# Substitutions in an antibody Fv against ribonuclease P protein

A tyrosine on a strand of the gammaproteobacterial ribonuclease P protein component offers a binder both a ring to lean on and a hydroxyl to hydrogen-bond. All structures and outcomes described here come from computation, not measurement.

Target: MIKISQKFIKSSRIQRAEDFRKTFQQGEKQKRGGLVVYVKPNDLGFARVGLVISKKIVPNAINRNRLKRLIRESFRLNQQRLPDVDIIVVVTRRSLYNNQVFLCDLDKQWSSLAISYNRA

Starting Fv: VH: EVQLVQSGAEVKKPGSSVKVSCKASGGDSDILNISWVRQAPGQGLEWMGGIDLLVGITNYAQKFQGRVTITADESTSTAYMELSSLRSEDTAVYYCAREPLLFDNNDSWGQGTLVTVSS VL: NFMLTQPHSVSESPGKTVTISCTRSSGSINSNRLYWYQQRPGSAPTTVIYRGKNRPSGVPDRFSGSIDSSSNSASLTISGLKTEDEADYYCQSSDSSSPDRVFGGGTKLTVL

Modelled complex:
């Protein structure tokens, strides 16, 4: 039986404030370019993603929505190879620059987690 | 390459407080994630707490809860640790260090600040 | 919380190999959260192993780290021992369920 159905792809977002807070407090951190990710193991059997893109860092709402779509689509394409972790992606700077550089940095984050992050 | 430079040695009386600063400079001088670790004379390293300024979270070791306050000022790239109600057993070298990253080494420790508590 | 136990001291001759152990008291040892620091007299610590077995740039390949799940321990191995390796060595780890960082008690390495 396939572990993850099409239904669970939409529920692959971190939704509860408590889960965000625990991941920030207890997760491990990695930086690449203008992206910081926080990573914490979960017991769900699949990876989840949360996003933090503040108005202070990205003032334009259209640009914030564009970045959300890019990050979610990139996650969706990579979820099956990721370990069972909650991942929060925080955008810190360089939101206005080349989309290909942004996606490259994001893909490097996914690859590092898929290859190097061991479940206990 | 980032360097962490701490404030100078201090001599304090029991019952007082001390505030040690830790300024990041050079390279990627971000202070978003700083830990504080102390070492009493002839003893090992002891984690006191840390701050994640990016998300506004501060964590303290249970032993120091209520006596330690960790803050940071991003505009000056400086983190601070304040320890109150000082006792003679708080005599130690106090270090700041950048929090480790998952896939990259973060080998930035301050030079240490000696705090001596004596009457 | 858990404790990390290290031997108080180890000694060995130049050119030989020494191994320093770090045993976790409760919960499973996690290589992703396991670090080794070297502290020479009068100096701040520096990282010699991160995430169980990885060497930072500038750390000689004679330093290596390993994990033994069956004994719930980590090891720092220094081969080709040099007098400059004489220092205190600390392991450090954490849990995914706690923000706390835990240091081992430290090991004094003497190179005779």
């Amino acid at each position: 039986m396939i572990k993850i159905s099409q239904k669970f792809i939409k529920s692959s977002r971190i939704q509860r404030a408590e889960d965000f807070r625990k991941t920030f407090q207890q997760g491990e951190k990695q930086k690449r370019g203008g992206l910081v990710v926080y990573v914490k193991p979960n017991d769900l059997g699949f990876a989840r993603v949360g996003l933090v893109i503040s108005k202070k860092i990205v003032p334009n709402a259209i640009n914030r929505n564009r970045l959300k779509r890019l990050i979610r689509e990139s996650f969706r394409l990579n979820q099956q190879r990721l370990p069972d972790v909650d991942i929060i992606v925080v955008v810190t700077r360089r939101s206005l620059y080349n989309n290909q550089v942004f996606l490259c940095d994001l893909d490097k984050q996914w690859s590092s987690l898929a290859i190097s992050y061991n479940r206990a | 390459e980032v360097q962490l430079v701490q404030s100078g040695a201090e001599v304090k009386k029991p019952g007082s407080s001390v505030k040690v600063s830790c300024k990041a400079s050079g390279g990627d001088s971000d202070i978003l994630n700083i830990s504080w670790v102390r070492q009493a004379p002839g003893q090992g390293l002891e984690w006191m707490g840390g701050i994640d300024l990016l998300v506004g979270i501060t964590n303290y070791a249970q032993k120091f809860q209520g006596r330690v306050t960790i803050t940071a000022d991003e505009s000056t790239s400086t983190a601070y640790m304040e320890l109150s109600s000082l006792r003679s057993e708080d005599t130690a070298v106090y270090y700041c260090a950048r929090e480790p990253l998952l896939f990259d080494n973060n080998d930035s420790w301050g030079q240490g600040t000696l705090v001596t508590v004596s009457s | 919380n858990f404790m990390l136990t290290q031997p108080h001291s180890v000694s060995e001759s130049p050119g030989k190999t020494v191994t320093i152990s770090c045993t976790r008291s409760s919960g499973s040892i996690n290589s992703n959260r396991l670090y080794w620091y070297q502290q020479r007299p009068g100096s701040a610590p520096t990282t010699v192993i991160y995430r169980g077995k990885n060497r930072p740039s500038g750390v000689p390949d004679r330093f290596s780290g390993s994990i033994d799940s069956s004994s719930n321990s980590a090891s720092l191995t220094i081969s080709g021992l040099k007098t400059e390796d004489e220092a205190d060595y600390y392991c450090q780890s954490s849990d995914s369920s706690s923000p706390d960082r835990v240091f081992g008690g430290g090991t004094k390495l003497t190179v005779l």

Residues are numbered sequentially along each chain, with HC and LC marking the binder's heavy and light chains. The tyrosine, target Y38, initially meets HC D52, L54 and V55 of CDR-H2. Each variant is compared with the parent sequence, the best design so far.

1. The HC D52E/L54W variant is predicted to bind far less tightly than the parent sequence. HC D52 hydrogen-bonds to target Y38, while HC L54 rests against target V36, Y38, V90 and T92. The variant has no reliable placement; either larger side chain may crowd this surface.

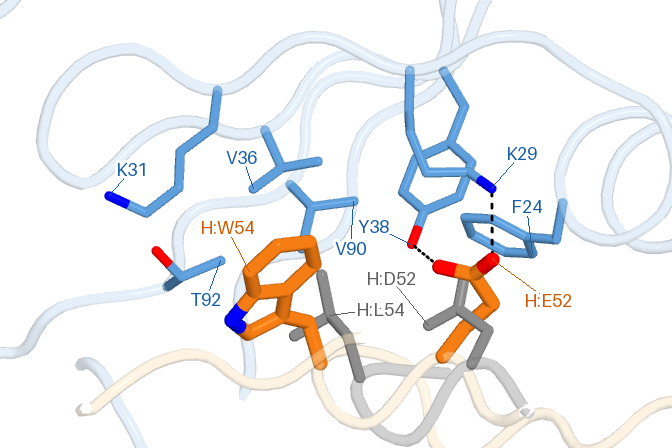
HC D52E and L54W near target V36, Y38 and V90, with old side chains gray, new ones orange and target residues blue. Dashes in these pictures mark polar contacts in a single prediction; only those that persist from model to model count as bonds in the text.

2. Against the parent sequence, HC D52M/F103L is computed to be far worse. Methionine lacks the carboxylate that engages target Y38, and leucine replaces a ring lying against target Q30 and S112. With the variant's orientation uncertain, neither substitution can be singled out.

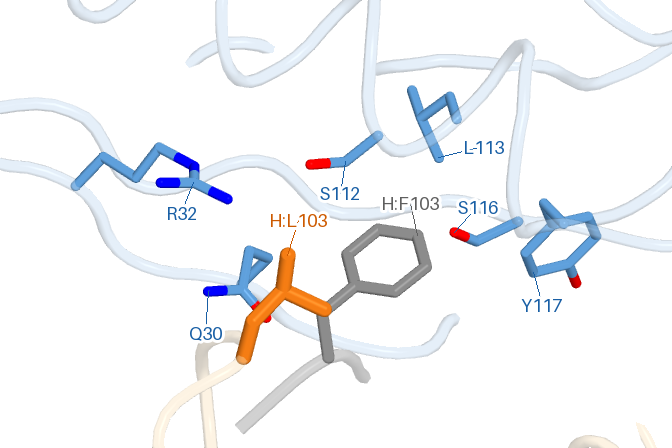
HC F103L, overlaid on the parent's pose, near target Q30 and S112.

3. With HC D104N and LC R51Y, the Fv is expected to bind less avidly. HC D104 only grazes target K31, and asparagine holds no lasting contact. LC R51 brushes target S116, whereas tyrosine hydrogen-bonds to the target K29 backbone. These contacts leave the decline unexplained.

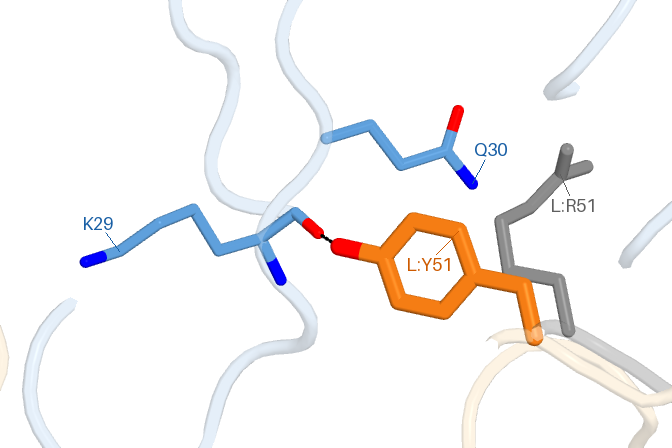
LC R51Y near target K29 and Q30, with the parent overlaid on the new pose.

4. Introducing HC V55Y and LC S97T greatly impairs predicted binding. HC V55 sits against target F24 and Y38, while LC S97 scarcely reaches target Q26. No dependable complex emerges, perhaps because another ring cannot fit beside the target's aromatic pair.

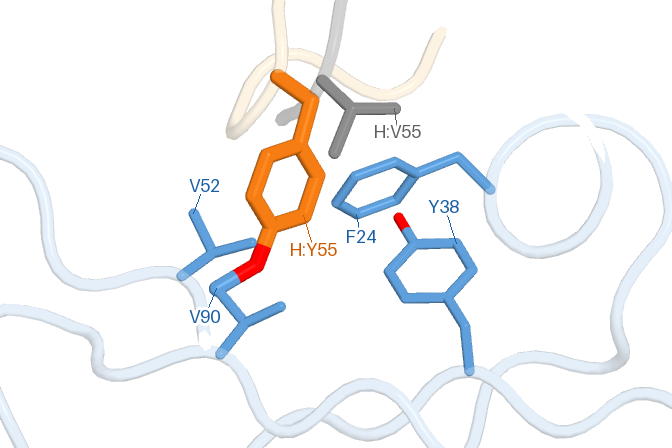
HC V55Y beside target F24 and Y38.

5. HC L101S/D104H is modelled as a strongly affinity-reducing change. Serine shortens the CDR-H3 side chain that leans on target K29, and histidine removes a negative charge near target K31. Either could matter, but the variant cannot be positioned with confidence.

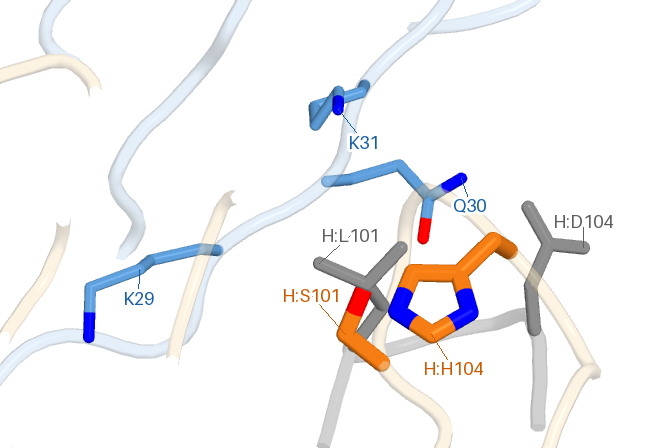
HC L101S and D104H, overlaid on the parent's pose, near target K29 and K31.

6. The HC D28E/L54I variant is predicted to bind about as tightly as the parent sequence, which is retained. Glutamate loses the salt bridge from HC D28 to target K31, and isoleucine keeps only target V36 among leucine's partners. These contacts appear to allow some latitude.

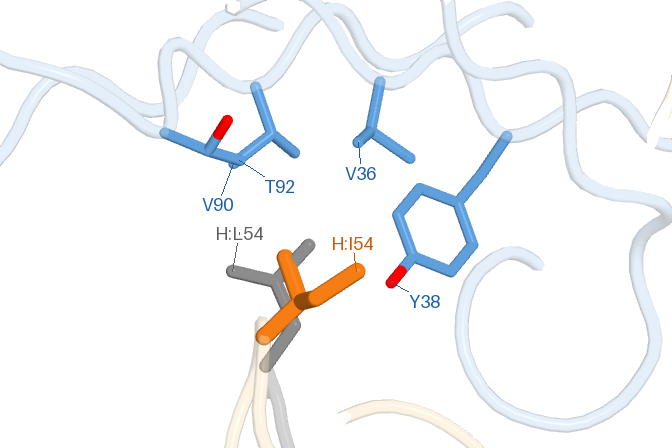
HC L54I near target V36, Y38, V90 and T92.

7. HC D28K/L102H is computed to be roughly equivalent and is not adopted. The salt bridge from HC D28 disappears again. Histidine stays against target Q30, moves its backbone hydrogen bond from target K29 to K31, and bonds to target S112. LC N32 gains target S116 while HC I57 loses target F24, so gains may offset losses.

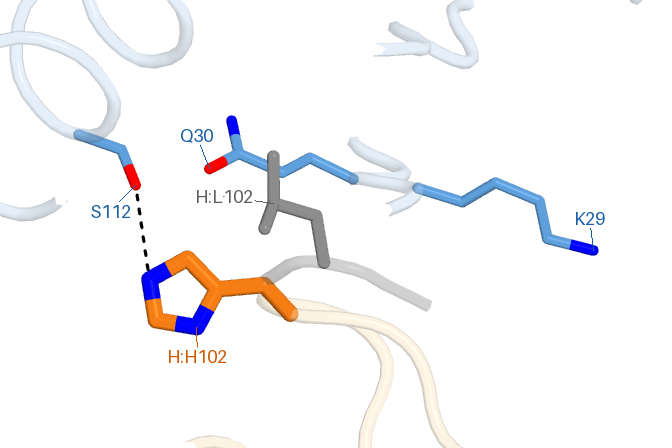
HC L102H near target K29, Q30 and S112, with the parent overlaid on the new pose.

8. With HC R98D/F103S, the Fv is expected to bind more avidly and becomes the parent sequence. Aspartate makes no stable contact, but replacing arginine plausibly relieves repulsion from target K31. Serine trades packing against target Q30 and S112 for a hydrogen bond to the target K31 backbone. The HC I31 backbone also gains a bond to target K29. Either substitution could be responsible.

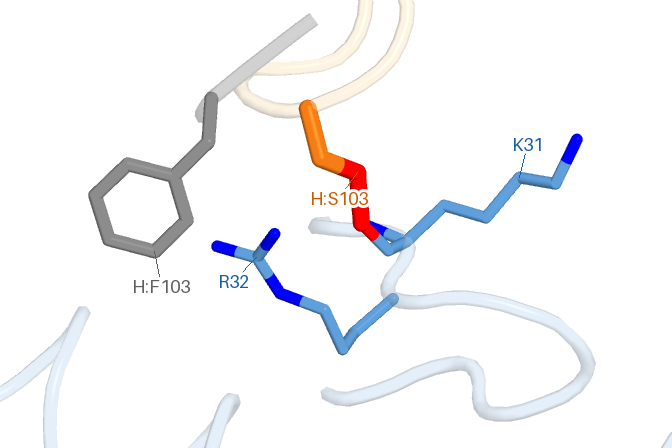
HC F103S near target K31 and R32, with the former parent overlaid on the new pose.

9. Introducing HC S29I and LC R33T severely impairs modelled binding. HC position 29 has no lasting contact before or after. LC R33 hydrogen-bonds to the target Q26 backbone, whereas threonine merely skims target E28. HC D28 also loses target K31, and new LC contacts with target E28 and Y117 apparently cannot compensate.

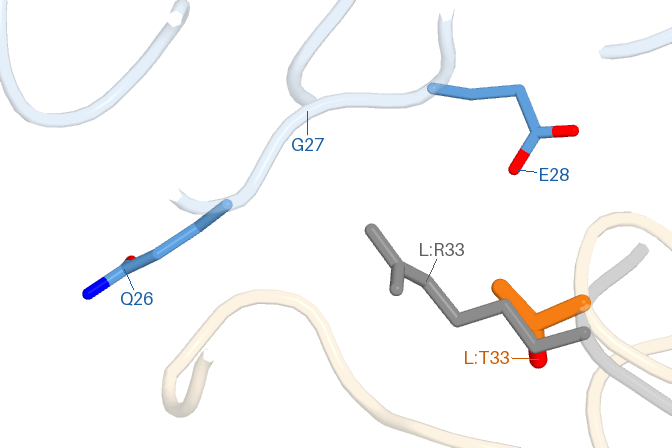
LC R33T near target Q26, G27 and E28.

10. HC D52E/V55W sharply reduces predicted affinity. In the parent, HC D52 now forms a salt bridge with target K29 besides bonding to target Y38, and HC V55 adjoins target F24 and Y38. The variant yields no trustworthy arrangement, again suggesting limited room around the tyrosine.

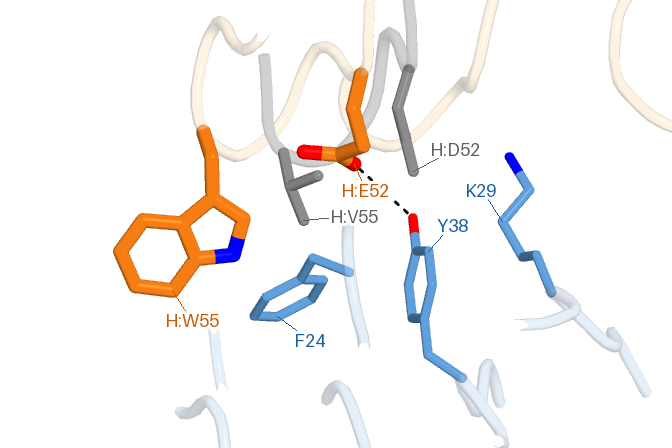
HC D52E and V55W near target F24, K29 and Y38.

11. The variant with HC L101E and LC R33S is predicted to bind less tightly. Glutamate keeps leucine's contact with target K31 but loses target K29, forming a salt bridge with neither. Serine gives up the bond to the target Q26 backbone. These losses seemingly outweigh gains elsewhere, including a salt bridge between HC D28 and target R93.

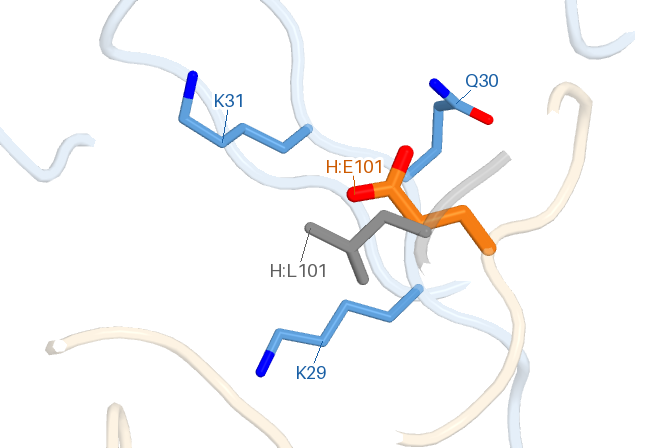
HC L101E beside target K29 and K31.

12. Relative to the parent sequence, HC S103V with LC S96N is computed to be worse. Valine, lacking a hydroxyl, loses serine's hydrogen bond to the target K31 backbone. Asparagine firms up a glancing contact with target P41, which may be too little in exchange.

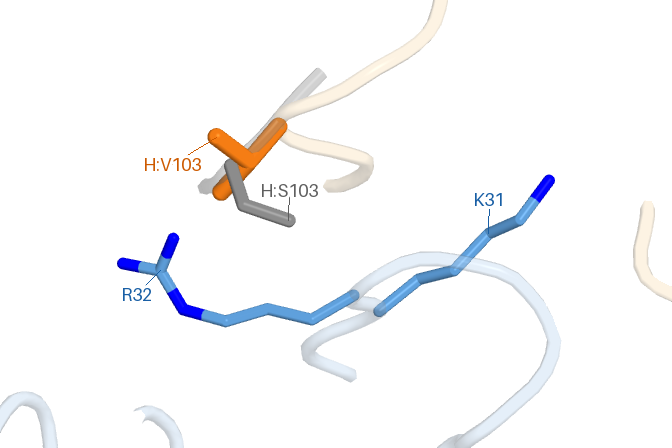
HC S103V near target K31 and R32.

13. With LC N32R/N54E, the Fv is expected to bind more avidly, and both substitutions are carried forward. Arginine exchanges a hydrogen bond to the target S116 backbone for a salt bridge with target E28 and packing against target Y117. The HC G27 backbone also bonds to target R94. LC position 54 stays without a persistent partner, though its new charge could contribute at a distance.

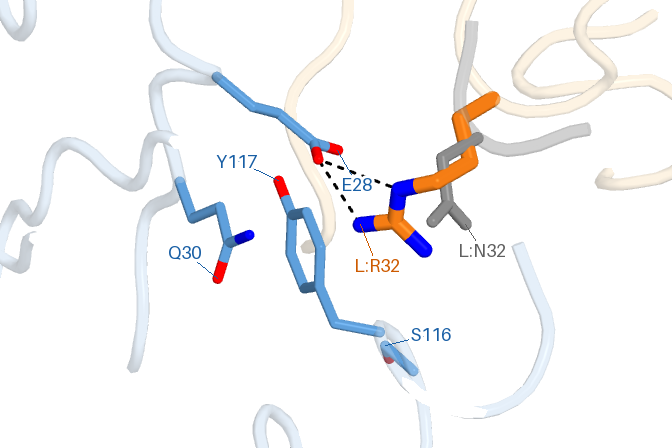
LC N32R near target E28, S116 and Y117.

14. Introducing HC V55L and LC R32Y impairs predicted binding. Leucine still meets target F24 and Y38, but HC L54 loses target V90. Tyrosine bonds to the target Q26 backbone and lies against target E28, P41 and Y117, yet forfeits arginine's salt bridge. Charge pairing may be worth more here than broader contact.

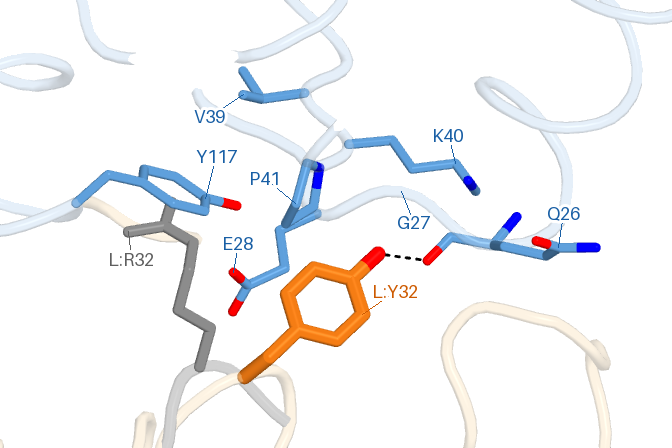
LC R32Y near target Q26, E28, P41 and Y117, with the parent overlaid on the new pose.

15. HC N33T/L101P is modelled as an affinity-enhancing change and is kept. Threonine preserves asparagine's hydrogen bond to target K29. Proline relinquishes target K29 and K31, while HC L102 settles against target K29 and the HC T58 backbone bonds to target Q25. Proline may favorably constrain CDR-H3, although its effect is not isolated.

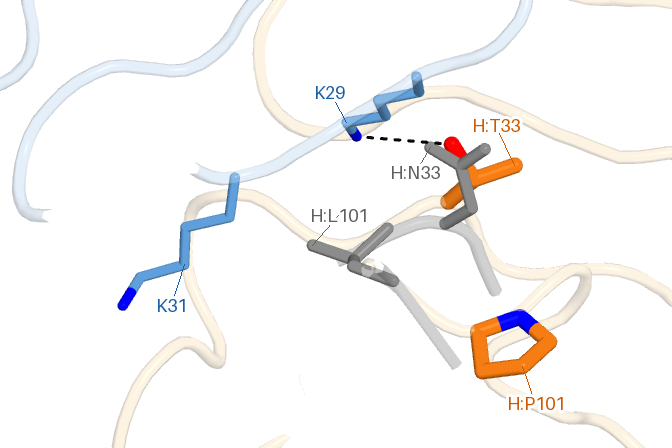
HC N33T and L101P near target K29 and K31.

The best design, predicted to be far better than the starting Fv, combines HC N33T, R98D, L101P and F103S with LC N32R and N54E.

Final Fv: VH: EVQLVQSGAEVKKPGSSVKVSCKASGGDSDILTISWVRQAPGQGLEWMGGIDLLVGITNYAQKFQGRVTITADESTSTAYMELSSLRSEDTAVYYCADEPPLSDNNDSWGQGTLVTVSS VL: NFMLTQPHSVSESPGKTVTISCTRSSGSINSRRLYWYQQRPGSAPTTVIYRGKERPSGVPDRFSGSIDSSSNSASLTISGLKTEDEADYYCQSSDSSSPDRVFGGGTKLTVL

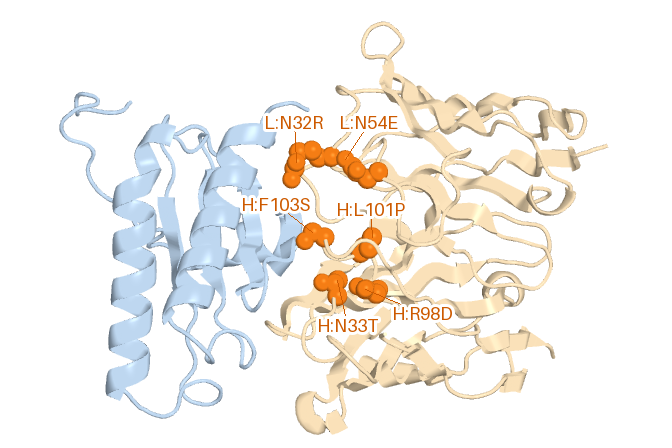
The final complex, with the target pale blue, the binder pale orange and side chains that differ from the start as orange spheres.

Because every substitution comes paired, individual preferences remain inferences. Around target Y38, the predictions favor a compact CDR-H2: aspartate at HC 52 for target K29 and Y38, leucine or isoleucine at HC 54 for target V36, and valine at HC 55 for target F24. Along target Q26 to K31, they favor arginines at LC 32 and 33, a small hydrogen-bonding residue at HC 33 alongside proline at HC 101, and aspartate at HC 98 alongside serine at HC 103. They disfavor longer side chains at HC 52, aromatic rings at HC 54 or 55, short residues at LC 33, and a positive charge at HC 98 beside target K31.